# A nanobody against a DUF3108 domain-containing protein: the chemistry of the interface

A tryptophan on an exposed strand stands at the centre of the surface considered here, with a glutamate and a second tryptophan on one side and a lysine-bearing loop on the other. The surface belongs to a DUF3108 domain-containing protein from Flavobacteriaceae, and the binder is a nanobody, a single antibody domain that reaches its target mainly through three loops, CDR1 to CDR3. Every structure and every outcome below is computed by a prediction model, not measured, and real binding may differ.

Target sequence: MKKILNIFTLILIFNIGKSFGQDTIRLKGHLRETFLLESFELYPDKTFKWTNEYDLSWSEYGEYKIEKNKLTFDFYIWMWKPTSMSIKDSISKVPKKLSTRIFEIDEKRIYPITEKGKRVIKMKDPYYRRKWSWLFGNKYEYKIMADKKL

Starting nanobody: QVQLQESGGGLVQAGGSLRLSCAASGRTSSEYLEGWFRQAPGKEREFVAAIDSKTGNKYDADSVKGRFAISRDNAKNTVYLQMNSLKPEDTAVYYCAAKPLGDTGLSSARNNYWGQGTQVTVSS

Predicted complex (target, then binder):
């Protein structure tokens, strides 16, 4: 009887630890391959942390869902999450969703999409302007890459 | 497009008060979440307080609850932060920020607008 109880306890502890530690998915958005602008951490409980990675750093929080190749982020918390409170509990205390971002998944690459559903592959550089921007434009390649498949 | 101008920062003794103002221009959305953030040297930016421009709902960090009060003057497009019972740990650069609200599905965190910051220094 003690051996059976210990087996069930070990299975639960192992599964809990393995699920949380190994299942976080990280997205990183780079301008010109090396200039990190934003990141997402996608947790097993379907919550996320978004971080602005350039200039002044800050974080926002919410819930995500994946439907086929569509990734939706619903933002609920604009930097006011108490450190001691989980994201899920913090969301339960806010009256409404703040905003939504919708992305398209292609393997490990995540594309922002326009209002008309087109993939976004270039963005303006927040710090630099090309010397000849009136002739060549001022948009550069933007890639959001996941560290593992969604 | 949105321009934010902070004012009212400065040096104050512990236990004192200060009122920050943030004037906004160029708004294009019917609803904004407007607020104050602060950053001490070597620390992450910290949320202080926010107000919904349409509903008047208010949010504040636990560290300032009961000491700071956010308010908005709709006629002047100005957000205020009344800071009372100031402590040395409130020393930081205070940033005004505005986040357009809406369910467009395509709004980006990159559309958050920030002021240049105003220094608040609380001496003991």
């Amino acid at each position: 009887m003690k051996k059976i109880l210990n087996i069930f306890t070990l299975i639960l502890i192992f599964n809990i630890g393995k699920s949380f530690g190994q299942d976080t998915i990280r997205l990183k958005g780079h301008l010109r391959e090396t200039f990190l602008l934003e990141s997402f951490e996608l947790y097993p409980d379907k919550t996320f942390k978004w971080t602005n990675e350039y200039d002044l750093s800050w974080s926002e929080y919410g819930e995500y869902k994946i439907e086929k190749n569509k990734l939706t982020f619903d933002f609920y918390i604009w930097m006011w999450k108490p450190t001691s409170m989980s994201i899920k509990d913090s969301i339960s205390k806010v009256p409404k969703k703040l905003s939504t971002r919708i992305f398209e998944i292609d393997e490990k690459r995540i594309y922002p999409i326009t209002e008309k559903g087109k993939r976004v592959i270039k963005m303006k550089d927040p710090y630099y302007r090309r010397k000849w921007s009136w002739l060549f434009g001022n948009k550069y390649e933007y890639k959001i890459m996941a560290d593992k498949k969604l | 497009q949105v321009q934010l101008q902070e004012s009212g920062g400065g040096l104050v003794q512990a236990g004192g008060s200060l009122r920050l103002s943030c004037a906004a221009s160029g708004r294009t959305s019917s609803e904004y979440l407007e607020g104050w953030f602060r950053q001490a040297p070597g620390k992450e930016r910290e949320f202080v307080a926010a107000i919904d421009s349409k509903t008047g709902n208010k949010y504040d960090a636990d560290s300032v609850k009961g000491r700071f009060a956010i308010s908005r003057d709709n006629a002047k497009n100005t957000v205020y932060l009344q800071m009372n019972s100031l402590k040395p740990e409130d020393t930081a650069v205070y940033y005004c920020a505005a986040k357009p609200l809406g369910d467009t599905g395509l709004s980006s965190a990159r559309n958050n607008y920030w002021g240049q910051g105003t220094q608040v220094t609380v001496s003991s």

Residues are numbered sequentially along each chain. The central tryptophan is the target's Trp78. In the starting model it touches the binder's Leu33, Phe37, Ala50, Ala97 and Lys99. Lys99 also forms a salt bridge with the target's Glu60, while the binder's Glu31 and Asp52 both pair with the target's Lys96. Each candidate below carries its substitutions on the best design so far, called the parent.

## The flank of CDR3

The first candidate changes alanine 98 to phenylalanine and serine 108 to histidine, both in CDR3. The complex it forms with the target is predicted to be about as tight as the parent's, so the parent stays as it is. Ala98 makes slight contact with the target's Trp78, and Phe98 loses even that. His108 exchanges a faint touch on Arg101 for contact with Leu37, Met123 and Pro126. A gain at one position may simply offset a loss at the other.

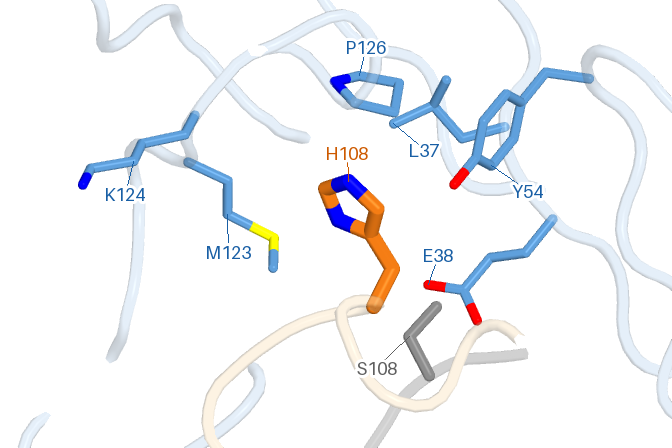
Serine 108 to histidine beside the target's Leu37, Met123 and Pro126, with the old side chain in gray, the new one in orange and the target's residues in blue. The close-ups each come from a single predicted structure, whose polar contacts are dashed; the description keeps to bonds found in a majority of the models.

The next candidate pairs glutamate 34 to threonine, in CDR1, with leucine 106 to glutamate, in CDR3. Think of the pair as a predicted upgrade to binding; both substitutions are carried into the parent. Residue 34 only grazes Trp78 before and after. Leu106 rests on the target's Thr114, whereas Glu106 makes no more than light contact with Val120, and the binder's Asn112 loses a hydrogen bond to Glu60. The listed contacts do not explain the gain. One possibility is that a negative charge at 106 suits a lysine-rich surface better than leucine does.

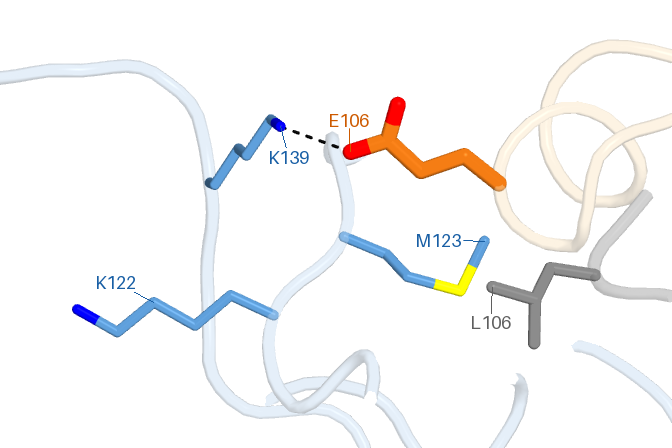
Leucine 106 to glutamate, near the target's Lys122, Met123 and Lys139.

Threonine 55 to valine, in CDR2, now comes together with alanine 109 to glycine, in CDR3. Once both are adopted, the binder is expected to hold the target more loosely, and neither is kept. Thr55 had a slight contact with Lys96 and Ala109 with Met123; their replacements have no lasting contact. The salt bridge between the binder's Asp52 and Lys96 also disappears, and losing that pairing of opposite charges is a plausible cause.

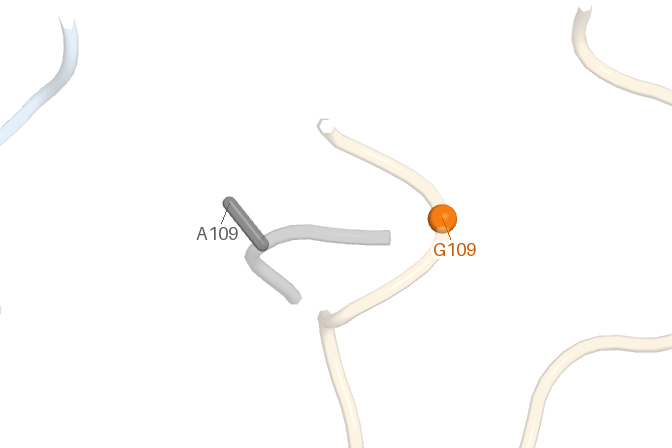
Alanine 109 to glycine, with no target residue close enough to be drawn.

## Glu60, Lys96 and the strand between them

This candidate replaces aspartate 52 with phenylalanine, in CDR2, and lysine 99 with arginine, in CDR3. Its complex with the target is likely tighter than the parent's, by prediction, and both substitutions join the parent. Asp52 had a salt bridge with Lys96; Phe52 instead lies against Pro95, Lys96 and Leu98. Arg99 keeps the salt bridge with Glu60 and the contact with Trp78, and adds contact with Leu98 and a hydrogen bond to Ser99. Elsewhere, the binder's Asn57 meets Pro95 and its Arg110 pairs with Glu60. The ring at 52 probably suits the nonpolar Pro95 and Leu98 better than a carboxylate could, though the two substitutions are not separated.

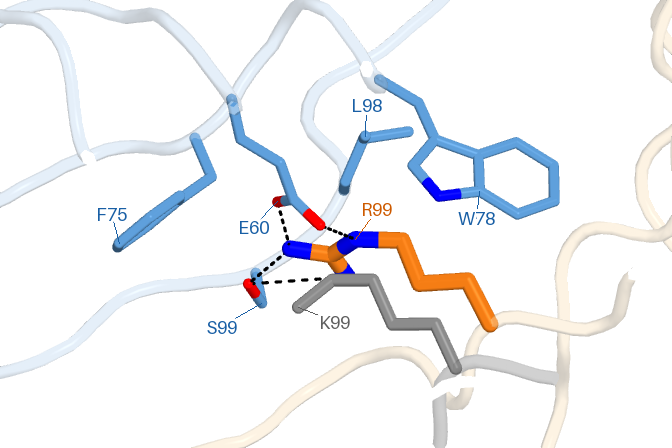
Lysine 99 to arginine, beside the target's Glu60, Trp78, Leu98 and Ser99.

Two neighbours in CDR3 change next: threonine 104 to arginine and glycine 105 to glutamate. Think of them as neutral for predicted binding; the parent is unchanged. Thr104 and Gly105 touch the target only lightly. Arg104 reaches Ile102 and Glu115, and its side chain hydrogen-bonds to the backbone of Ile113 and Thr114. Glu105 contacts Ser99 and Arg101, with a hydrogen bond to Ser99 and a backbone one to Thr100. The contacts do not show why so many additions bring no predicted benefit.

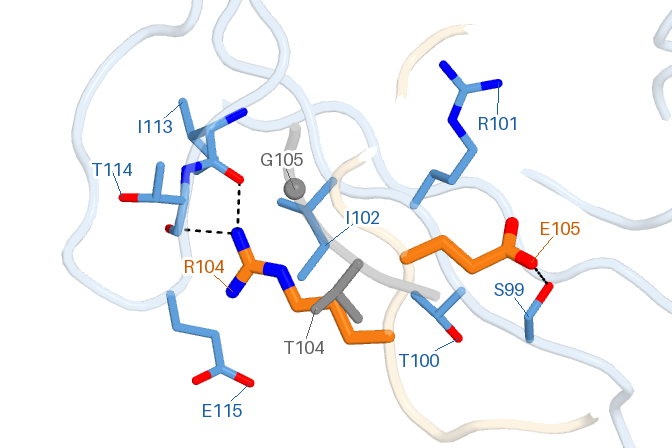
Threonine 104 to arginine and glycine 105 to glutamate, along the target's Ser99 to Ile102 and Ile113 to Glu115.

Phenylalanine 52 to glutamate is then combined with threonine 104 to leucine. With these in place, the binder is predicted to bind more loosely, so the parent keeps Phe52 and Thr104. Glu52 gives up Pro95 and Leu98 and only brushes Lys96, without a salt bridge in the model. Leu104 retains a faint touch on Thr100 but loses the one on Glu115. The likely cost is the nonpolar cover that Phe52 provided.

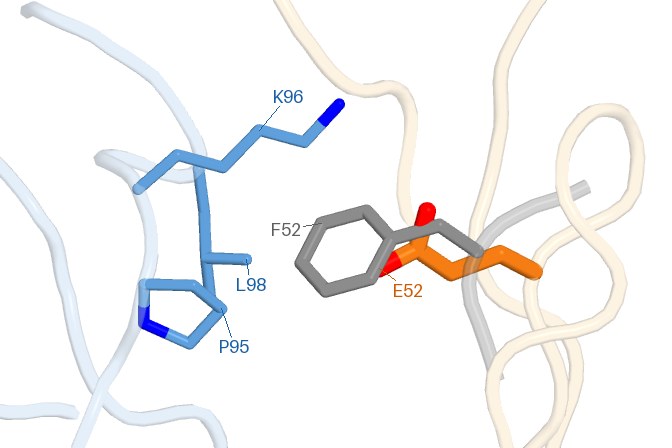
Phenylalanine 52 to glutamate, at the target's Pro95, Lys96 and Leu98.

A broader candidate makes four substitutions: threonine 55 to tryptophan, asparagine 57 to isoleucine and tyrosine 59 to valine in CDR2, and aspartate 103 to leucine in CDR3. The resulting complex is likely looser than the parent's, according to the model, and none is kept. Trp55 gains contact with Lys96, and Ile57 retains Pro95. Val59, however, loses Val94 and only skims Pro95, where Tyr59 met both. Leu103 no longer makes the backbone hydrogen bond to Thr100. Valine's smaller, non-aromatic side chain may leave Val94 and Pro95 poorly covered, but the four effects cannot be told apart.

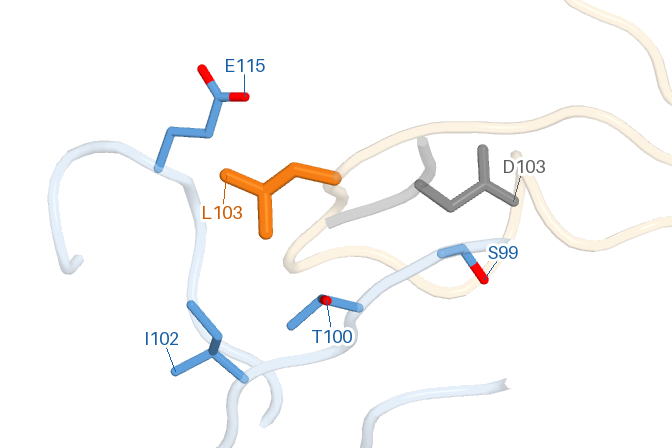
Aspartate 103 to leucine, near the target's Ser99, Thr100, Ile102 and Glu115.

## CDR3 across the tryptophans

Four CDR3 residues change in this candidate: arginine 99 to threonine, leucine 101 to proline, serine 108 to alanine and alanine 109 to phenylalanine. Think of the set as a downgrade in predicted binding, leaving the parent as it was. Phe109 gains a broad contact with Leu31, Leu36, Leu37, Glu38, Met123, Pro126 and Tyr142, and Ala108 meets Met123. Against this, Thr99 keeps only Trp78, losing the salt bridge with Glu60, and Pro101 loses Leu98. The whole binder shifts, and Glu31, Phe52 and Asn57 lose their contacts with the Lys96 loop. An uncharged threonine cannot replace arginine opposite Glu60, which may be part of the cost.

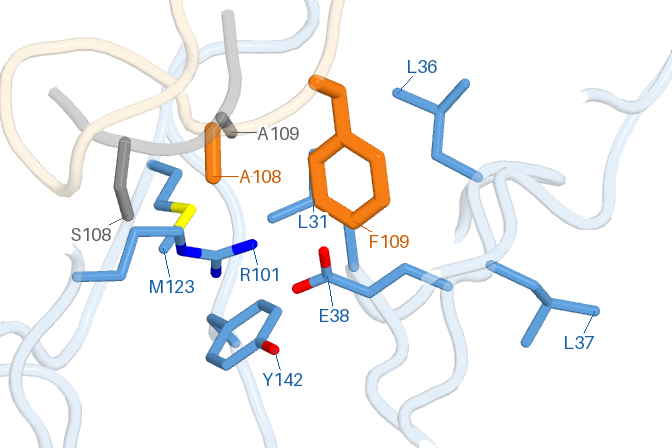
Alanine 109 to phenylalanine and serine 108 to alanine, near the target's Leu31, Leu36, Leu37, Met123 and Tyr142.

Another four-part candidate carries phenylalanine 52 to threonine, glycine 105 to glutamate, alanine 109 to glycine and asparagine 112 to serine. Once these are adopted, the binder is expected to bind more loosely, and the parent stands. Thr52 has no stable contact, and neither does Glu105. Gly109 only grazes Trp50 and Arg101. Ser112 keeps Trp58 and has a hydrogen bond to Trp78. The binder again moves, losing the salt bridge from Glu31 to Lys96 and the contacts of Asn57 and Tyr59 with Pro95. Threonine is probably too small and polar to do Phe52's work.

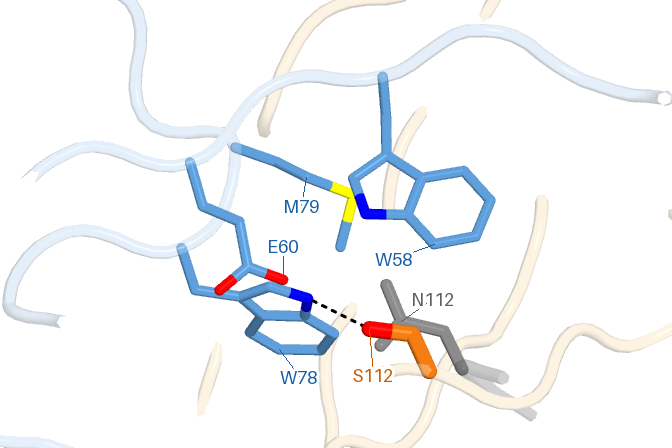
Asparagine 112 to serine, beside the target's Trp58, Glu60, Trp78 and Met79.

Phenylalanine 52 to valine is next tested alongside glycine 105 to leucine, glutamate 106 to serine and serine 108 to aspartate. The complex is likely looser than the parent's, again by prediction, and all four are dropped. Val52, Ser106 and Asp108 have no lasting contact, while Leu105 only brushes Ile113 and Glu115. The salt bridges from Glu31 to Lys96 and from Arg110 to Glu60 vanish, as does Tyr59's contact with Pro95. Valine is nonpolar like phenylalanine, so its smaller size may be what fails at 52.

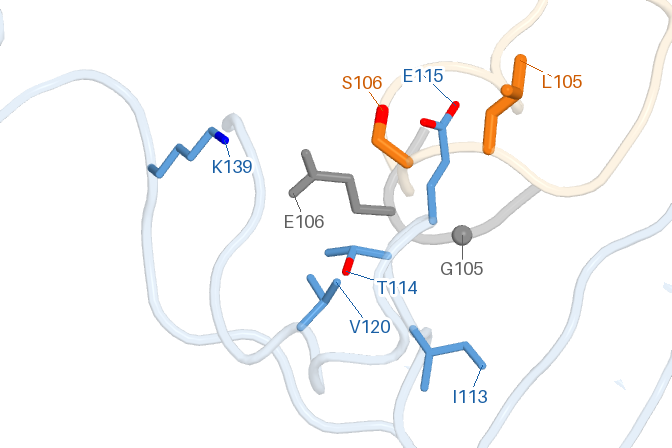
Glutamate 106 to serine and glycine 105 to leucine, near the target's Ile113, Thr114, Val120 and Lys139.

Glutamate 31 to methionine, in CDR1, accompanies aspartate 103 to glutamate, in CDR3. Think of this pair as a large downgrade in predicted binding; the parent keeps Glu31 and Asp103. Met31 loses the salt bridge with Lys96 and touches nothing steadily. Glu103 loses the backbone hydrogen bond to Thr100, even though its charge matches aspartate's. The binder's Tyr32 gains Leu98, but Leu101 loses it, and Asn111 loses a hydrogen bond to the target's Tyr54. Methionine has no charge to offer Lys96, which may account for some of the fall.

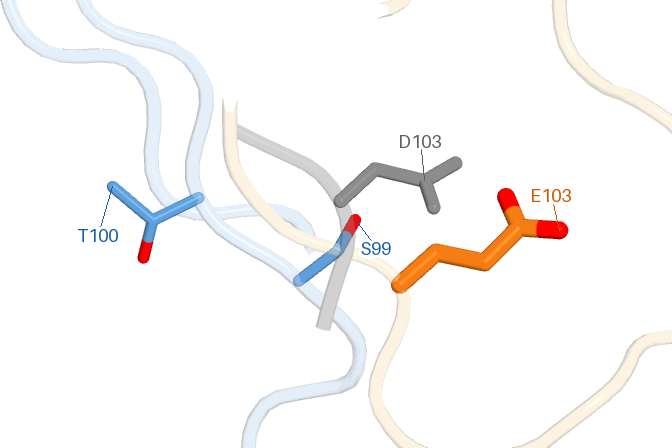
Aspartate 103 to glutamate, by the target's Ser99 and Thr100.

The following candidate joins phenylalanine 52 to tyrosine with arginine 99 to methionine. With both adopted, the binder is predicted to bind far more loosely, and the parent is retained. The model cannot place this binder reliably on the target, so the new contacts of Tyr52 and Met99 remain unknown. What can be said is that methionine cannot form the salt bridge that Arg99 makes with Glu60, a likely contributor.

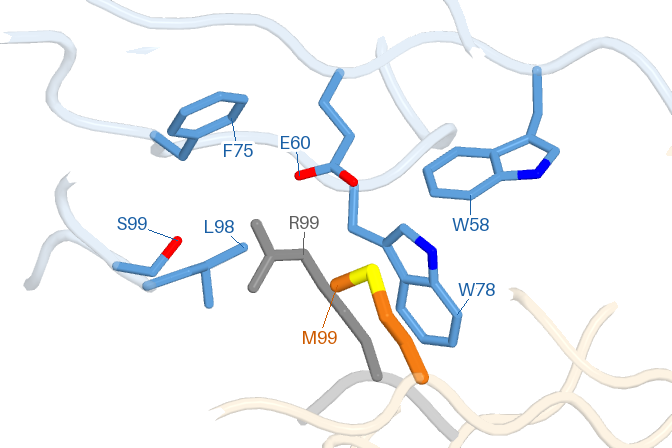
Arginine 99 to methionine, at the target's Glu60, Trp78, Leu98 and Ser99.

## The end of CDR3 and the Lys96 loop

Here threonine 55 becomes aspartate, in CDR2, while CDR3 takes serine 108 to phenylalanine, alanine 109 to proline and asparagine 111 to proline. The complex is likely tighter than the parent's in the model, and all four substitutions are carried forward. Asp55 forms a salt bridge with Lys96. Phe108 settles among Leu31, Leu36, Leu37, Glu38, Met123, Pro126 and Tyr142, with a backbone hydrogen bond to Lys124. Pro109 meets Trp50 and Arg101, and Pro111 gives up a hydrogen bond to Tyr54 for contact with Tyr127. As the binder shifts, its Asp62 pairs with Lys93, though Arg110 loses Glu60. A large aromatic side chain at 108 plausibly suits this mostly nonpolar patch, but the credit cannot be divided.

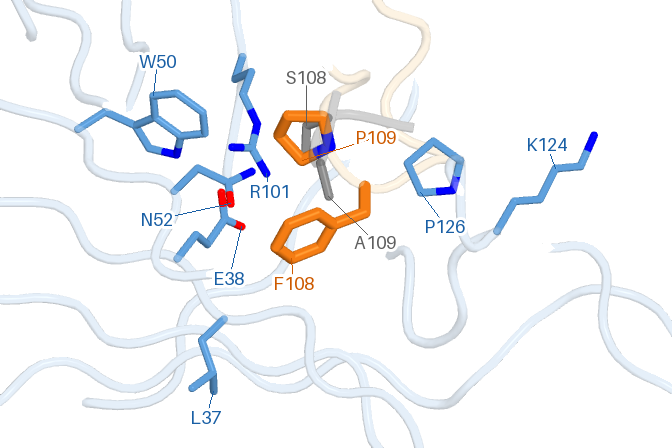
Serine 108 to phenylalanine and alanine 109 to proline, near the target's Leu37, Trp50, Arg101 and Pro126.

Aspartate 55 to tyrosine is paired with glycine 105 to asparagine. Think of the two as a further upgrade in predicted binding, and both enter the parent. Tyr55 replaces the salt bridge to Lys96 with contact along the same residue. Asn105, where glycine had only light contacts, hydrogen-bonds to Arg101 and, through its side chain, to the backbone of Ile102 and Ile113; it also touches Pro112 and Met123. The polar amide probably helps at 105, since glycine has no side chain to offer.

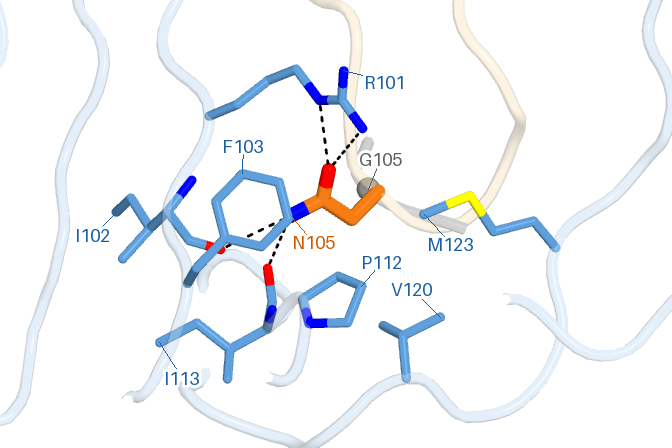
Glycine 105 to asparagine, among the target's Arg101, Ile102, Pro112, Ile113 and Met123.

Leucine 101 to isoleucine and serine 107 to tyrosine, both in CDR3, form the next candidate. Once they are adopted, the binder is expected to bind much more loosely, so neither is kept. Ile101 holds Leu98 and even adds Lys96. Tyr107 touches Arg101, Pro112, Ile113, Val120 and Met123, but only lightly. Meanwhile Phe52 loses Lys96, Asp62 loses its salt bridge with Lys93, and Asn105 loses its hydrogen bond to Arg101. The bulk of Tyr107 may disturb its neighbours.

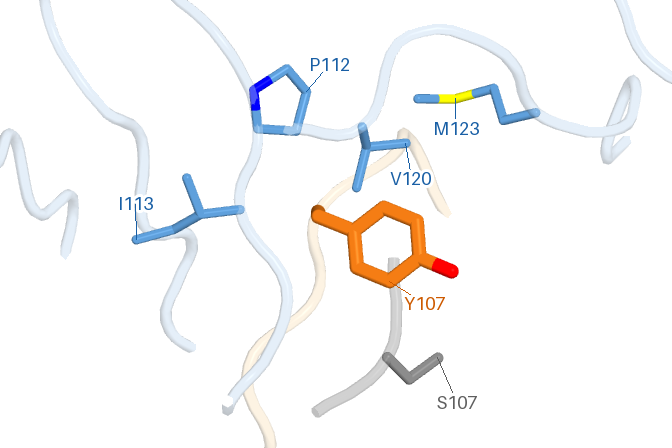
Serine 107 to tyrosine, near the target's Pro112, Ile113, Val120 and Met123.

This candidate has tyrosine 55 to arginine and phenylalanine 108 to isoleucine. Its complex is likely much looser than the parent's, by prediction, and the parent is unchanged. Arg55 only skims Lys96 and Lys97, where like charges repel. Ile108 keeps Tyr142 but loses the leucines, Glu38, Pro126 and the backbone hydrogen bond to Lys124. Isoleucine is nonpolar too, so the smaller, non-aromatic side chain is a reasonable suspect.

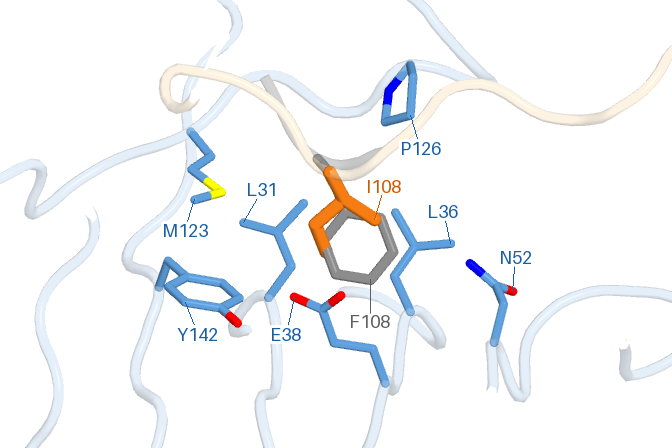
Phenylalanine 108 to isoleucine, by the target's Leu31, Leu36, Pro126 and Tyr142.

Threonine 104 to valine arrives with asparagine 105 to threonine. Think of this pair as a large downgrade in predicted binding; it is not adopted. Val104 loses a slight touch on Glu115. Thr105 loses every hydrogen bond that Asn105 made and only grazes Ile113, Thr114, Val120 and Met123. New contacts elsewhere, including a salt bridge from Glu106 to Lys139, do not compensate in the prediction. Losing the amide at 105 is the likeliest cause visible in the model.

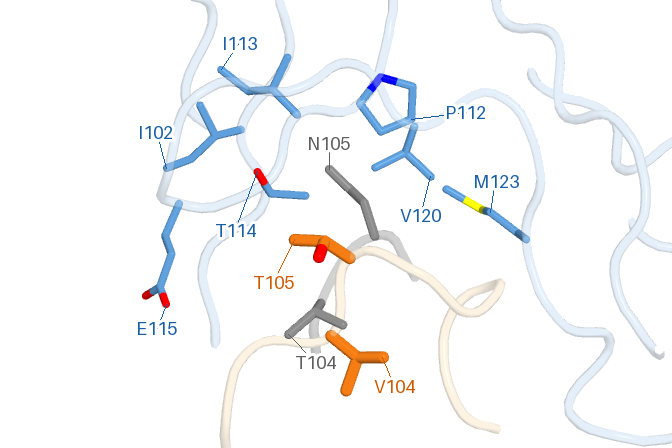
Asparagine 105 to threonine and threonine 104 to valine, near the target's Ile102, Pro112, Ile113 and Met123.

Finally, phenylalanine 52 to tyrosine appears with asparagine 112 to valine. With both in place, the binder is predicted to bind far more loosely, and the parent stands. Tyr52 keeps Leu98, gains Pro95 and hydrogen-bonds through its side chain to the backbone of Lys96, so its own contacts do not explain the drop. Val112 keeps Trp58 but loses Trp78, including a hydrogen bond, and Met79. Valine cannot form that side-chain hydrogen bond, which may matter here. Asp62 and Asn105 also lose contacts.

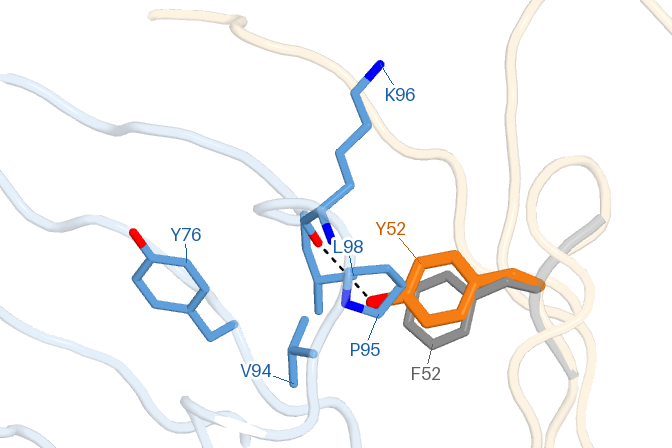
Phenylalanine 52 to tyrosine, at the target's Pro95, Lys96 and Leu98.

The best design overall is therefore the parent that took in tyrosine 55 and asparagine 105, and it is predicted to bind far more tightly than the starting nanobody.

Final nanobody: QVQLQESGGGLVQAGGSLRLSCAASGRTSSEYLTGWFRQAPGKEREFVAAIFSKYGNKYDADSVKGRFAISRDNAKNTVYLQMNSLKPEDTAVYYCAARPLGDTNESFPRPNYWGQGTQVTVSS

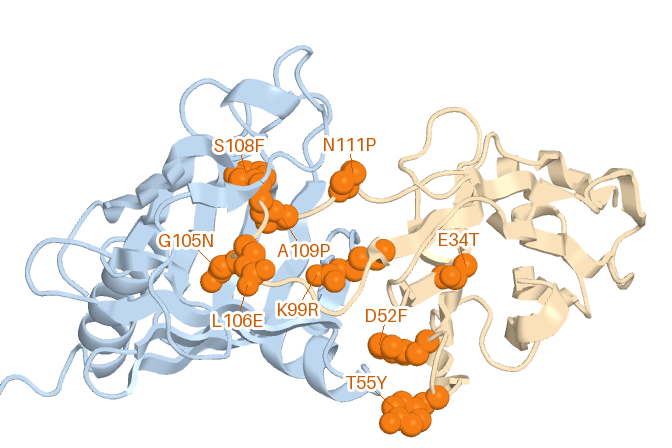
The whole final complex, with the target in pale blue, the binder in pale orange and the side chains that differ from the start as orange spheres.

## What this target wants from a binder

The predictions favor a binder that grips three regions at once. Because every candidate combines substitutions, each lesson about a single position remains provisional.

At the centre, position 99 favors a long, positively charged side chain that can pair with Glu60 while lying against Trp78; arginine follows lysine well, and the candidates with threonine or methionine there fare worse. Asparagine 112 appears worth keeping beside Trp58 and Trp78, and leucine 101 beside Leu98.

Along the Lys96 loop, position 52 favors phenylalanine. Glutamate, threonine and valine all accompany weaker predictions, as does tyrosine, although its contacts in the model look sound. Position 55 accepts aspartate or tyrosine against Lys96, while arginine is best avoided. Tryptophan there touches the same lysine in a weaker candidate, so contact alone is no guarantee. Tyrosine 59 seems a good partner for Val94 and Pro95.

At the far end of CDR3, position 108 favors a large aromatic side chain among the leucines, Pro126 and Tyr142; phenylalanine does this, whereas isoleucine reaches much less. Position 105 favors asparagine for its hydrogen bonds, and prolines at 109 and 111 belong to the successful combination. Position 107 is best left small.

The broader caution is to avoid trading away charge partners, aromatic cover or side-chain hydrogen bonds for scattered new contacts, which the predictions often fail to reward.